User: A tryptophan on one of the target's helices, flanked by tyrosines and aliphatic side chains, marks the site on this bacterial zinc ribbon domain-containing protein. I have the target and a 64-residue minibinder.

Target: METCPTCHAALKGEIRCRRCKTDLSRAADTASKAESHRLAAVEAYRSGRYEEMRRHAGRSFSLQRTPKNTPLFACAALLCGDYGLAVKLWKLHTGVRPTDKPFAPKKFPPQSQFP

Starting binder: MEEELLKELEKIKKESKIPDSVFNPLSKLSLIMLKEGGDSEEAMKQVIKDFKEMIKILEELEKN

The two are predicted to dock like this:
Amino acid sequence: METCPTCHAALKGEIRCRRCKTDLSRAADTASKAESHRLAAVEAYRSGRYEEMRRHAGRSFSLQRTPKNTPLFACAALLCGDYGLAVKLWKLHTGVRPTDKPFAPKKFPPQSQFP
Amino acid sequence: MEEELLKELEKIKKESKIPDSVFNPLSKLSLIMLKEGGDSEEAMKQVIKDFKEMIKILEELEKN
Repeated sequence: METCPTCHAALKGEIRCRRCKTDLSRAADTASKAESHRLAAVEAYRSGRYEEMRRHAGRSFSLQRTPKNTPLFACAALLCGDYGLAVKLWKLHTGVRPTDKPFAPKKFPPQSQFP
Repeated sequence: MEEELLKELEKIKKESKIPDSVFNPLSKLSLIMLKEGGDSEEAMKQVIKDFKEMIKILEELEKN
């Protein structure tokens, strides 16, 4: 992480932003954990372990929703036979694909405790 | 429309390398989305587009 995610100031190798005084160690740690879970989900998919894929994809999504992990979680739900969740996640992905925007009201918003 | 959708999905399956373990759930999801869309020609076109995109995502997972 080379720029502060809050104010975009250069971090110069520090974990505390000099401009906004924000300690970024927690944000960087959360992002790293989300990416680790996303990669574990990909590995689980390649191994045919779809329940494990769902667990890791769900954790990654819950930690930090990204354009990469949202469709991954939808596919994991699909491969586990949870078509209701898969539809919800896929609509979330396609509805906000260009840029992530505030969640528009939907009949059933995503739940954070799917795993 | 259901029969027509399934014919199109089979074409895409032949053009891709996805196994039945992926194609079968994906087909079921596509049928569900078609019915939610009102079982119309417009809904079918959207479902086919989504089907292709999901395949592309899964193929990228295999490569990386």

How do they fit together?

Expert: All structures and outcomes here are computed rather than measured, with changes in binding reflecting how a structure prediction model rates each interface.

The tryptophan is the target's W90. The binder's third helix surrounds it with D50, E53, M54 and I57, then continues toward target Y45 and R46. The second helix lies across target L78, Y83, A86 and V87, and its E36 forms a salt bridge with target K91. Each mutant is compared with the reference, the best binder so far, beginning with the starting sequence.

User: What happens with L26F and L58G together in the binder?

Expert: This mutant ranks worse, so the reference stays. In the second helix, L26 rests on target L78, and phenylalanine reaches C75 as well. In the third, L58 lies against target Y45 and C75, whereas glycine only grazes Y45. Binder E53 gains a hydrogen bond to target H93, while binder L29 loses target Y83. Glycine removes a hydrophobic side chain and tends to weaken helices, a plausible cost, but either replacement could be responsible.

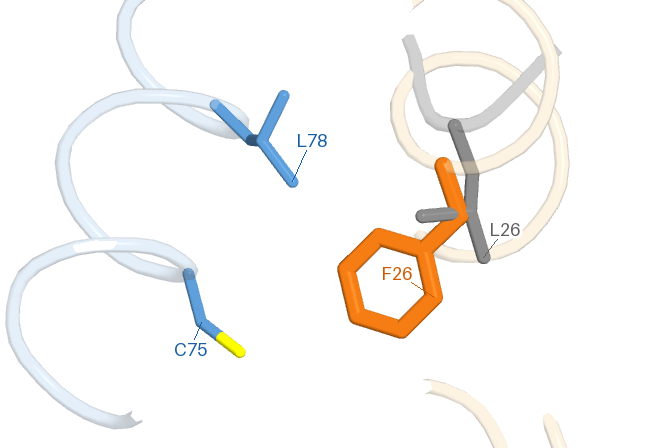
L26F beside target C75 and L78, with the old side chain gray, the new one orange and target residues blue. Throughout, dashed lines are the polar contacts of just the one model drawn; the text follows the consensus of the predictions, so the two can differ.

User: How about I57E with L61W?

Expert: The pair is predicted to bind far worse and is dropped. Both sit in the third helix. I57 lies on target P71 and W90, but glutamate finds no lasting partner. L61 nestles among target V42, Y45 and L72, its backbone hydrogen-bonding to R46, while tryptophan keeps only V42. The binder shifts, picking up target Y50 and A74 but losing the salt bridge to K91. A charge on a nonpolar surface and a bulky ring in a leucine's place could both contribute.

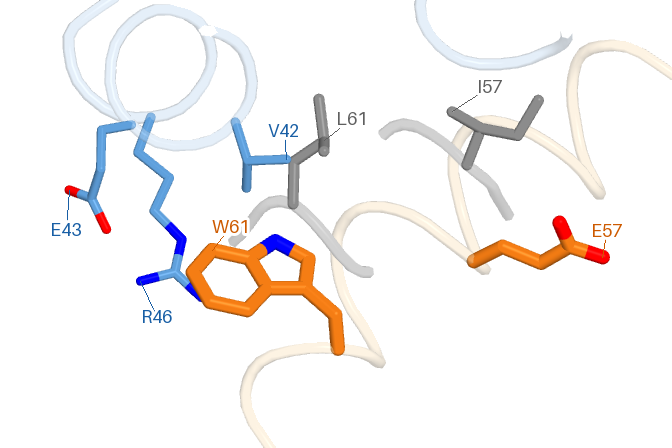
L61W and I57E with target V42, E43 and R46, the old binder overlaid on the new pose.

User: And L26Y by itself?

Expert: It is computed to be unfavorable and is not kept. Tyrosine touches target L78 just as leucine does. Binder M54 gains target C75 and L78, and binder E53 a hydrogen bond to H93, so the contacts don't explain the decline. Both mutants with a ring at 26 rank worse, which may mean that leucine's size fits better.

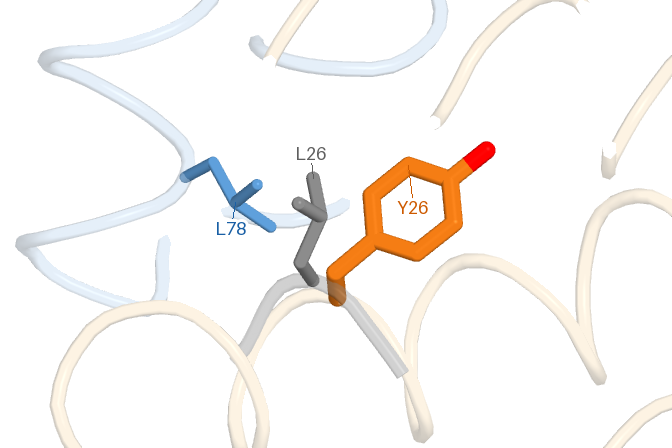
L26Y next to target L78.

User: What does I32K do?

Expert: The binder becomes less likely to bind, by the model, so isoleucine stays. This second-helix position leans on target Y83 with either side chain. Lysine's carbon chain can lie along a ring, but it is flexible and ends in a charge, so it probably makes a poorer cover than compact isoleucine.

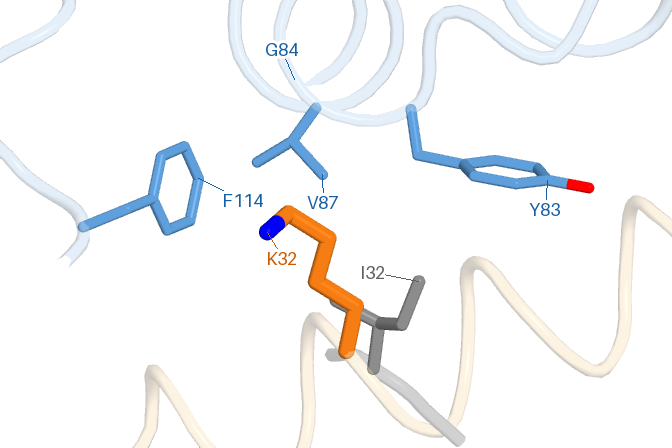
I32K with target Y83, G84, V87 and F114.

User: What about M54Y combined with E62A?

Expert: This mutant ranks better and becomes the reference. In the middle of the third helix, M54 touches only target W90, while tyrosine spans A74, C75, L78 and W90. Binder I57 also comes to rest on target C75. Near the helix's end, alanine gives up E62's hydrogen bond and packing with target Y45, merely brushing Y45 and R46. A broad ring filling the nonpolar space beside the tryptophan is an appealing explanation, though the pairing leaves the credit unassigned.

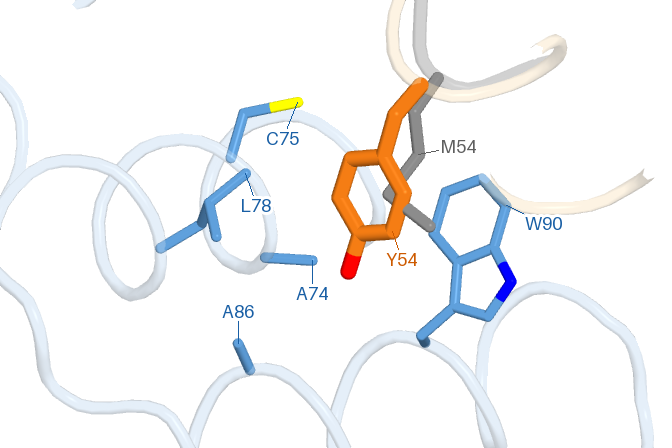
M54Y among target A74, C75, L78, A86 and W90.

User: How does L61K fare?

Expert: It is predicted to bind far worse, and the reference stands. L61 fits against target Y45 and L72, with its backbone bonded to R46. With lysine, the model cannot place the binder reliably, so there are no new contacts to trust. Putting a positive charge into this hydrophobic recess, near an arginine, is likely costly.

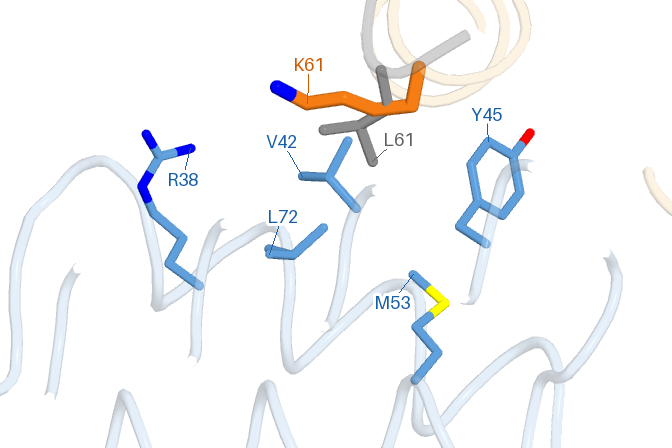
L61K with target R38, V42, Y45, M53 and L72.

User: And E59Q?

Expert: The replacement is computed to be favorable and joins Y54 and A62 in the reference. Neither glutamate nor glutamine at this third-helix position holds a consistent contact with the target. The change removes a negative charge while keeping nearly the same shape, but the contacts offer no reason for the gain.

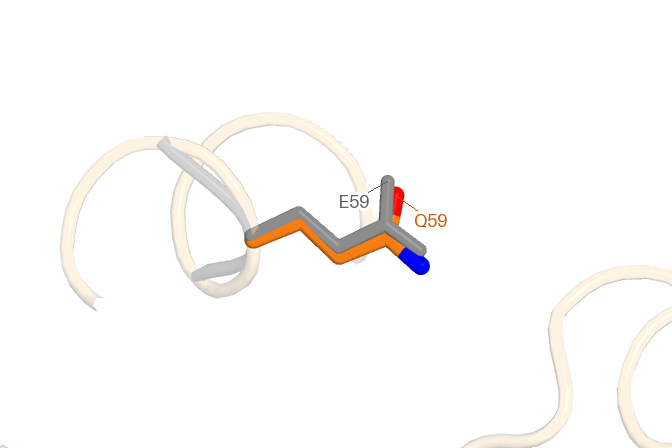
E59Q, with no target residue close enough to draw.

User: What does L61R give?

Expert: This mutant ranks far worse and is set aside. Leucine's fit against target Y45 and L72 again gives way to an uncertain placement of the whole binder. Arginine is long and positively charged like lysine, which strengthens the inference that this recess accepts such side chains poorly.

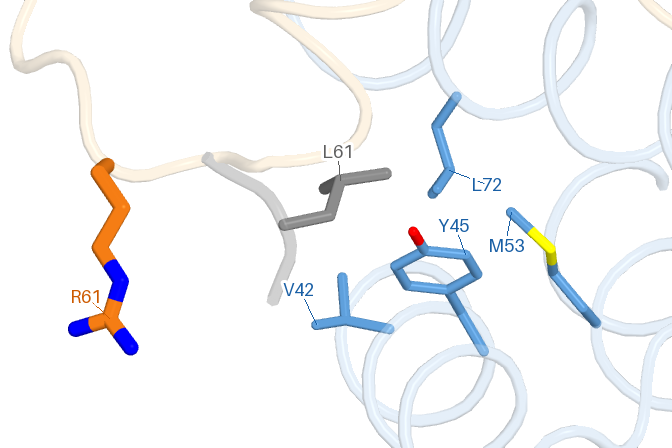
L61R overlaid on the earlier design's pose, with target V42, Y45, M53 and L72.

User: What about A62G?

Expert: Predicted binding is about the same, so alanine remains. Both residues only skim target Y45 and R46. The methyl group apparently adds little, and glycine's flexibility may matter less this close to the end of the chain.

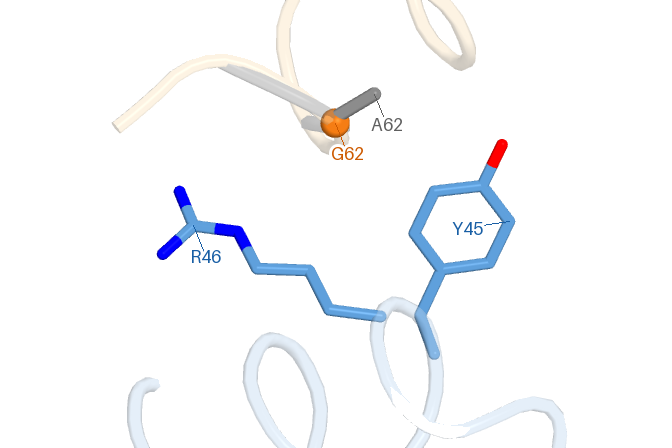
A62G near target Y45 and R46.

User: How does S21H compare?

Expert: The mutant is more likely to bind, by the model, and is the new reference. Early in the second helix, serine hardly reaches target Y50 and L79. Histidine packs against Y50 and hydrogen-bonds both to it and to the backbone of P115, the target's last residue. The pose shifts, bringing binder I18, P19 and V22 onto target F114. A ring with polar nitrogens seems well suited to this edge, where it can meet an aromatic surface and polar groups at once.

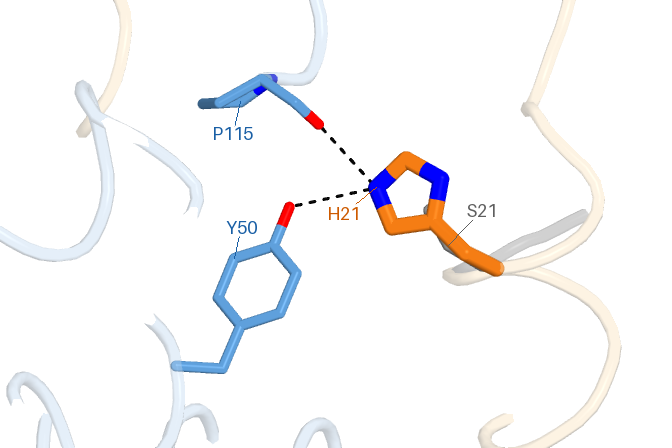
S21H with target Y50 and P115, the old binder overlaid on the new pose.

User: And K52Y?

Expert: It ranks about level with the reference and is not adopted. K52, in the third helix, has no persistent partner, whereas tyrosine lies against target F103 and F108. Those rings belong to a loop near the target's end, which may be too mobile to reward the added contact.

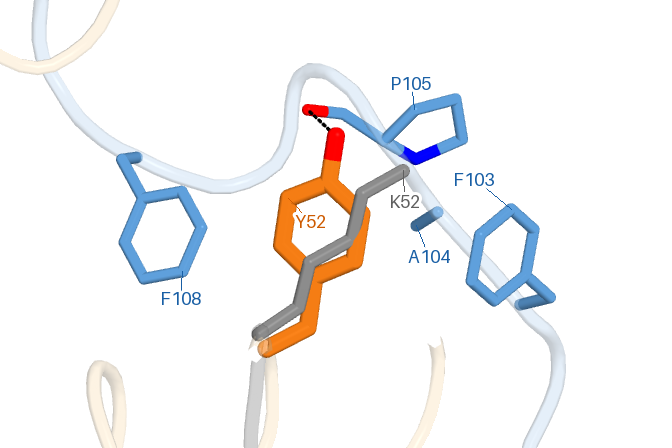
K52Y with target F103, A104, P105 and F108.

User: What happens with L61I?

Expert: The model makes it far less likely to bind, so leucine stays. Isoleucine keeps target Y45 and L72 and adds V42, but the backbone hydrogen bond to R46 disappears. The binder shifts, and its I18, P19 and V22 leave target F114. Isoleucine is as hydrophobic as leucine but branches next to the backbone, which may disturb how the helix end sits. Together with the lysine and arginine results, this suggests that position 61 needs a particular shape as well as nonpolar character.

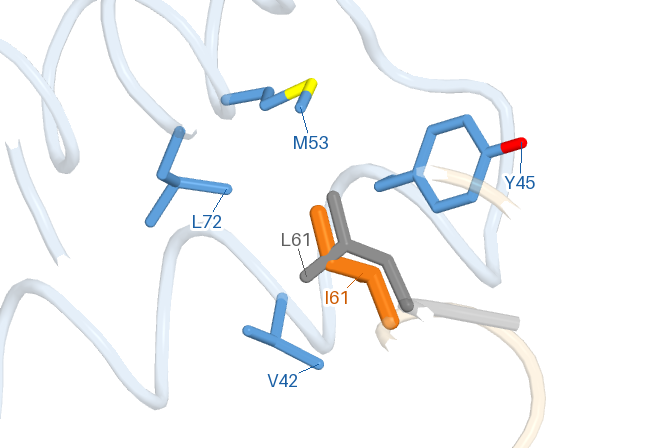
L61I with target V42, Y45, M53 and L72.

User: How about Q59K?

Expert: The computed effect is roughly neutral, and glutamine is retained. In the current reference, Q59 touches target F114, while lysine makes no stable contact. The pose moves, and binder I18, P19 and V22 also lose F114. Since the ranking holds, these contacts seem dispensable, and their loss is unlikely to explain the L61I result alone.

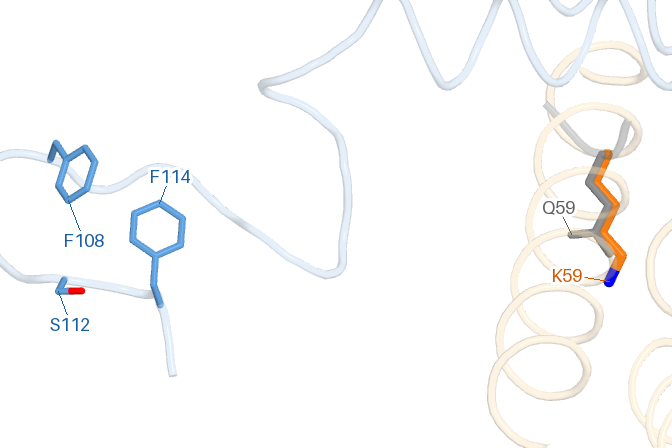
Q59K with target F108, S112 and F114.

User: What do Y54F and K63Y do together?

Expert: They leave predicted binding essentially unchanged, and neither is carried forward. Phenylalanine covers the same target residues as Y54, namely A74, C75, L78 and W90. At the end of the third helix, K63 just brushes target R46, while tyrosine rests on P109. Binder I55 loses target F108. The ring at 54 appears to matter more than its hydroxyl, although the two replacements could offset each other.

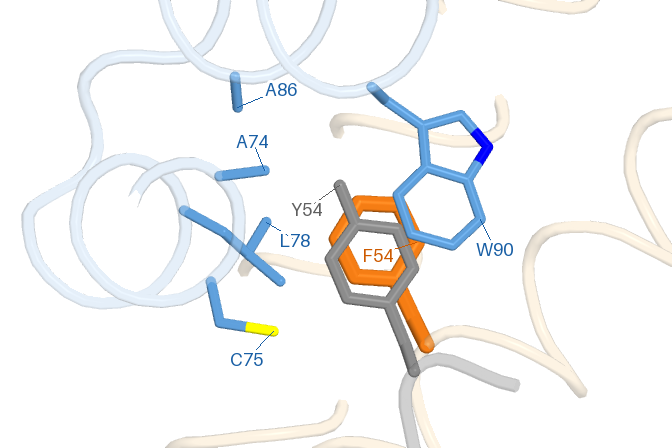
Y54F among target A74, C75, L78, A86 and W90.

User: And L29Q?

Expert: This one is computed to be strongly unfavorable, leaving the reference as it is. L29 projects from the second helix into a patch formed by target L78, Y83, A86 and V87. Glutamine loses Y83 but still meets the others. The pose shifts, with binder L61 gaining target V42 and binder I18, P19 and V22 leaving F114. The likely cost is burying a polar amide among side chains that offer it little hydrogen bonding.

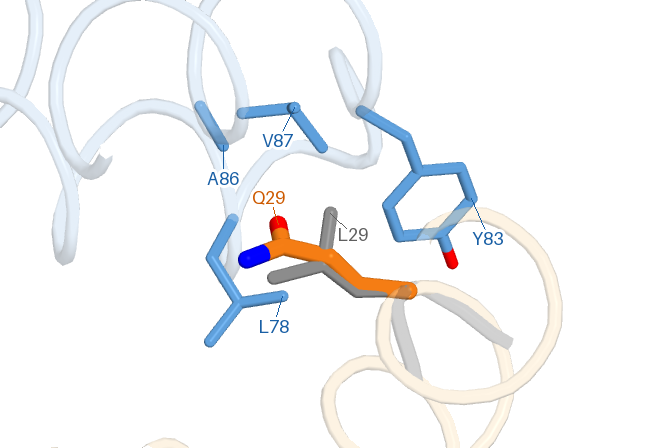
L29Q with target L78, Y83, A86 and V87.

User: What about K17N?

Expert: It ranks about the same and is not taken up. K17, in the loop before the second helix, grazes target F114, and asparagine has no regular partner. The pose shifts and binder I18, P19 and V22 come off F114, again with no clear predicted penalty.

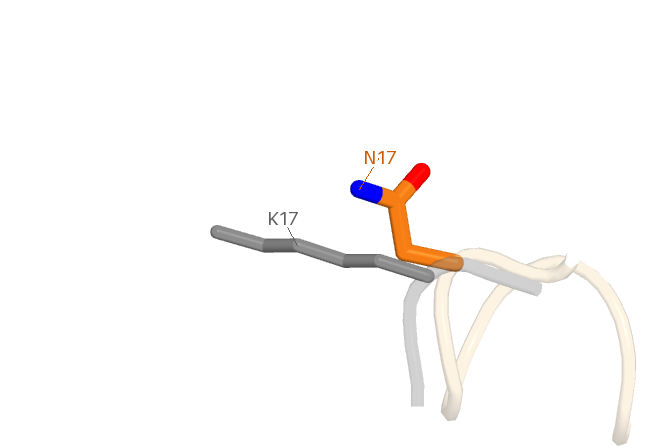
K17N, with no target residue near enough to draw.

User: Which design is best overall?

Expert: The one carrying S21H, M54Y, E59Q and E62A. It ranks far better than the starting binder, and the model is confident in its interface.

Final binder: MEEELLKELEKIKKESKIPDHVFNPLSKLSLIMLKEGGDSEEAMKQVIKDFKEYIKILQELAKN

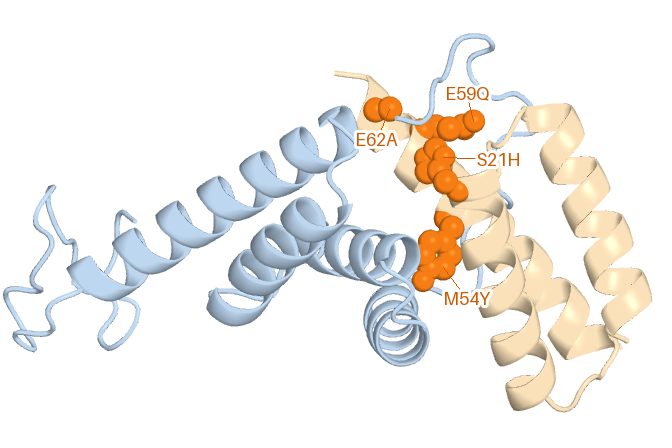
The final complex, with the target pale blue, the binder pale orange and the side chains that differ from the start as orange spheres.

User: What does this target want from a binder?

Expert: The predictions favor well-fitted hydrophobic side chains along the target's helices. Binder position 61 prefers leucine against target Y45 and L72, with its backbone bonded to R46, and position 29 prefers leucine in the patch around target L78 and Y83. Leucine at 26 and isoleucine at 32 flank that patch. The best designs place an aromatic ring at 54 beside target W90 and keep I57 and L58, though these positions change only in paired replacements. At the edge, histidine at 21 is favored against target Y50, and glutamine at 59 ranks above glutamate for unclear reasons.

The predictions argue against positive charge or isoleucine at 61, a polar amide at 29, lysine at 32 and aromatic rings at 26. Extra packing on the target's loop residues F103, F108 and F114 appears to bring little predicted benefit by itself.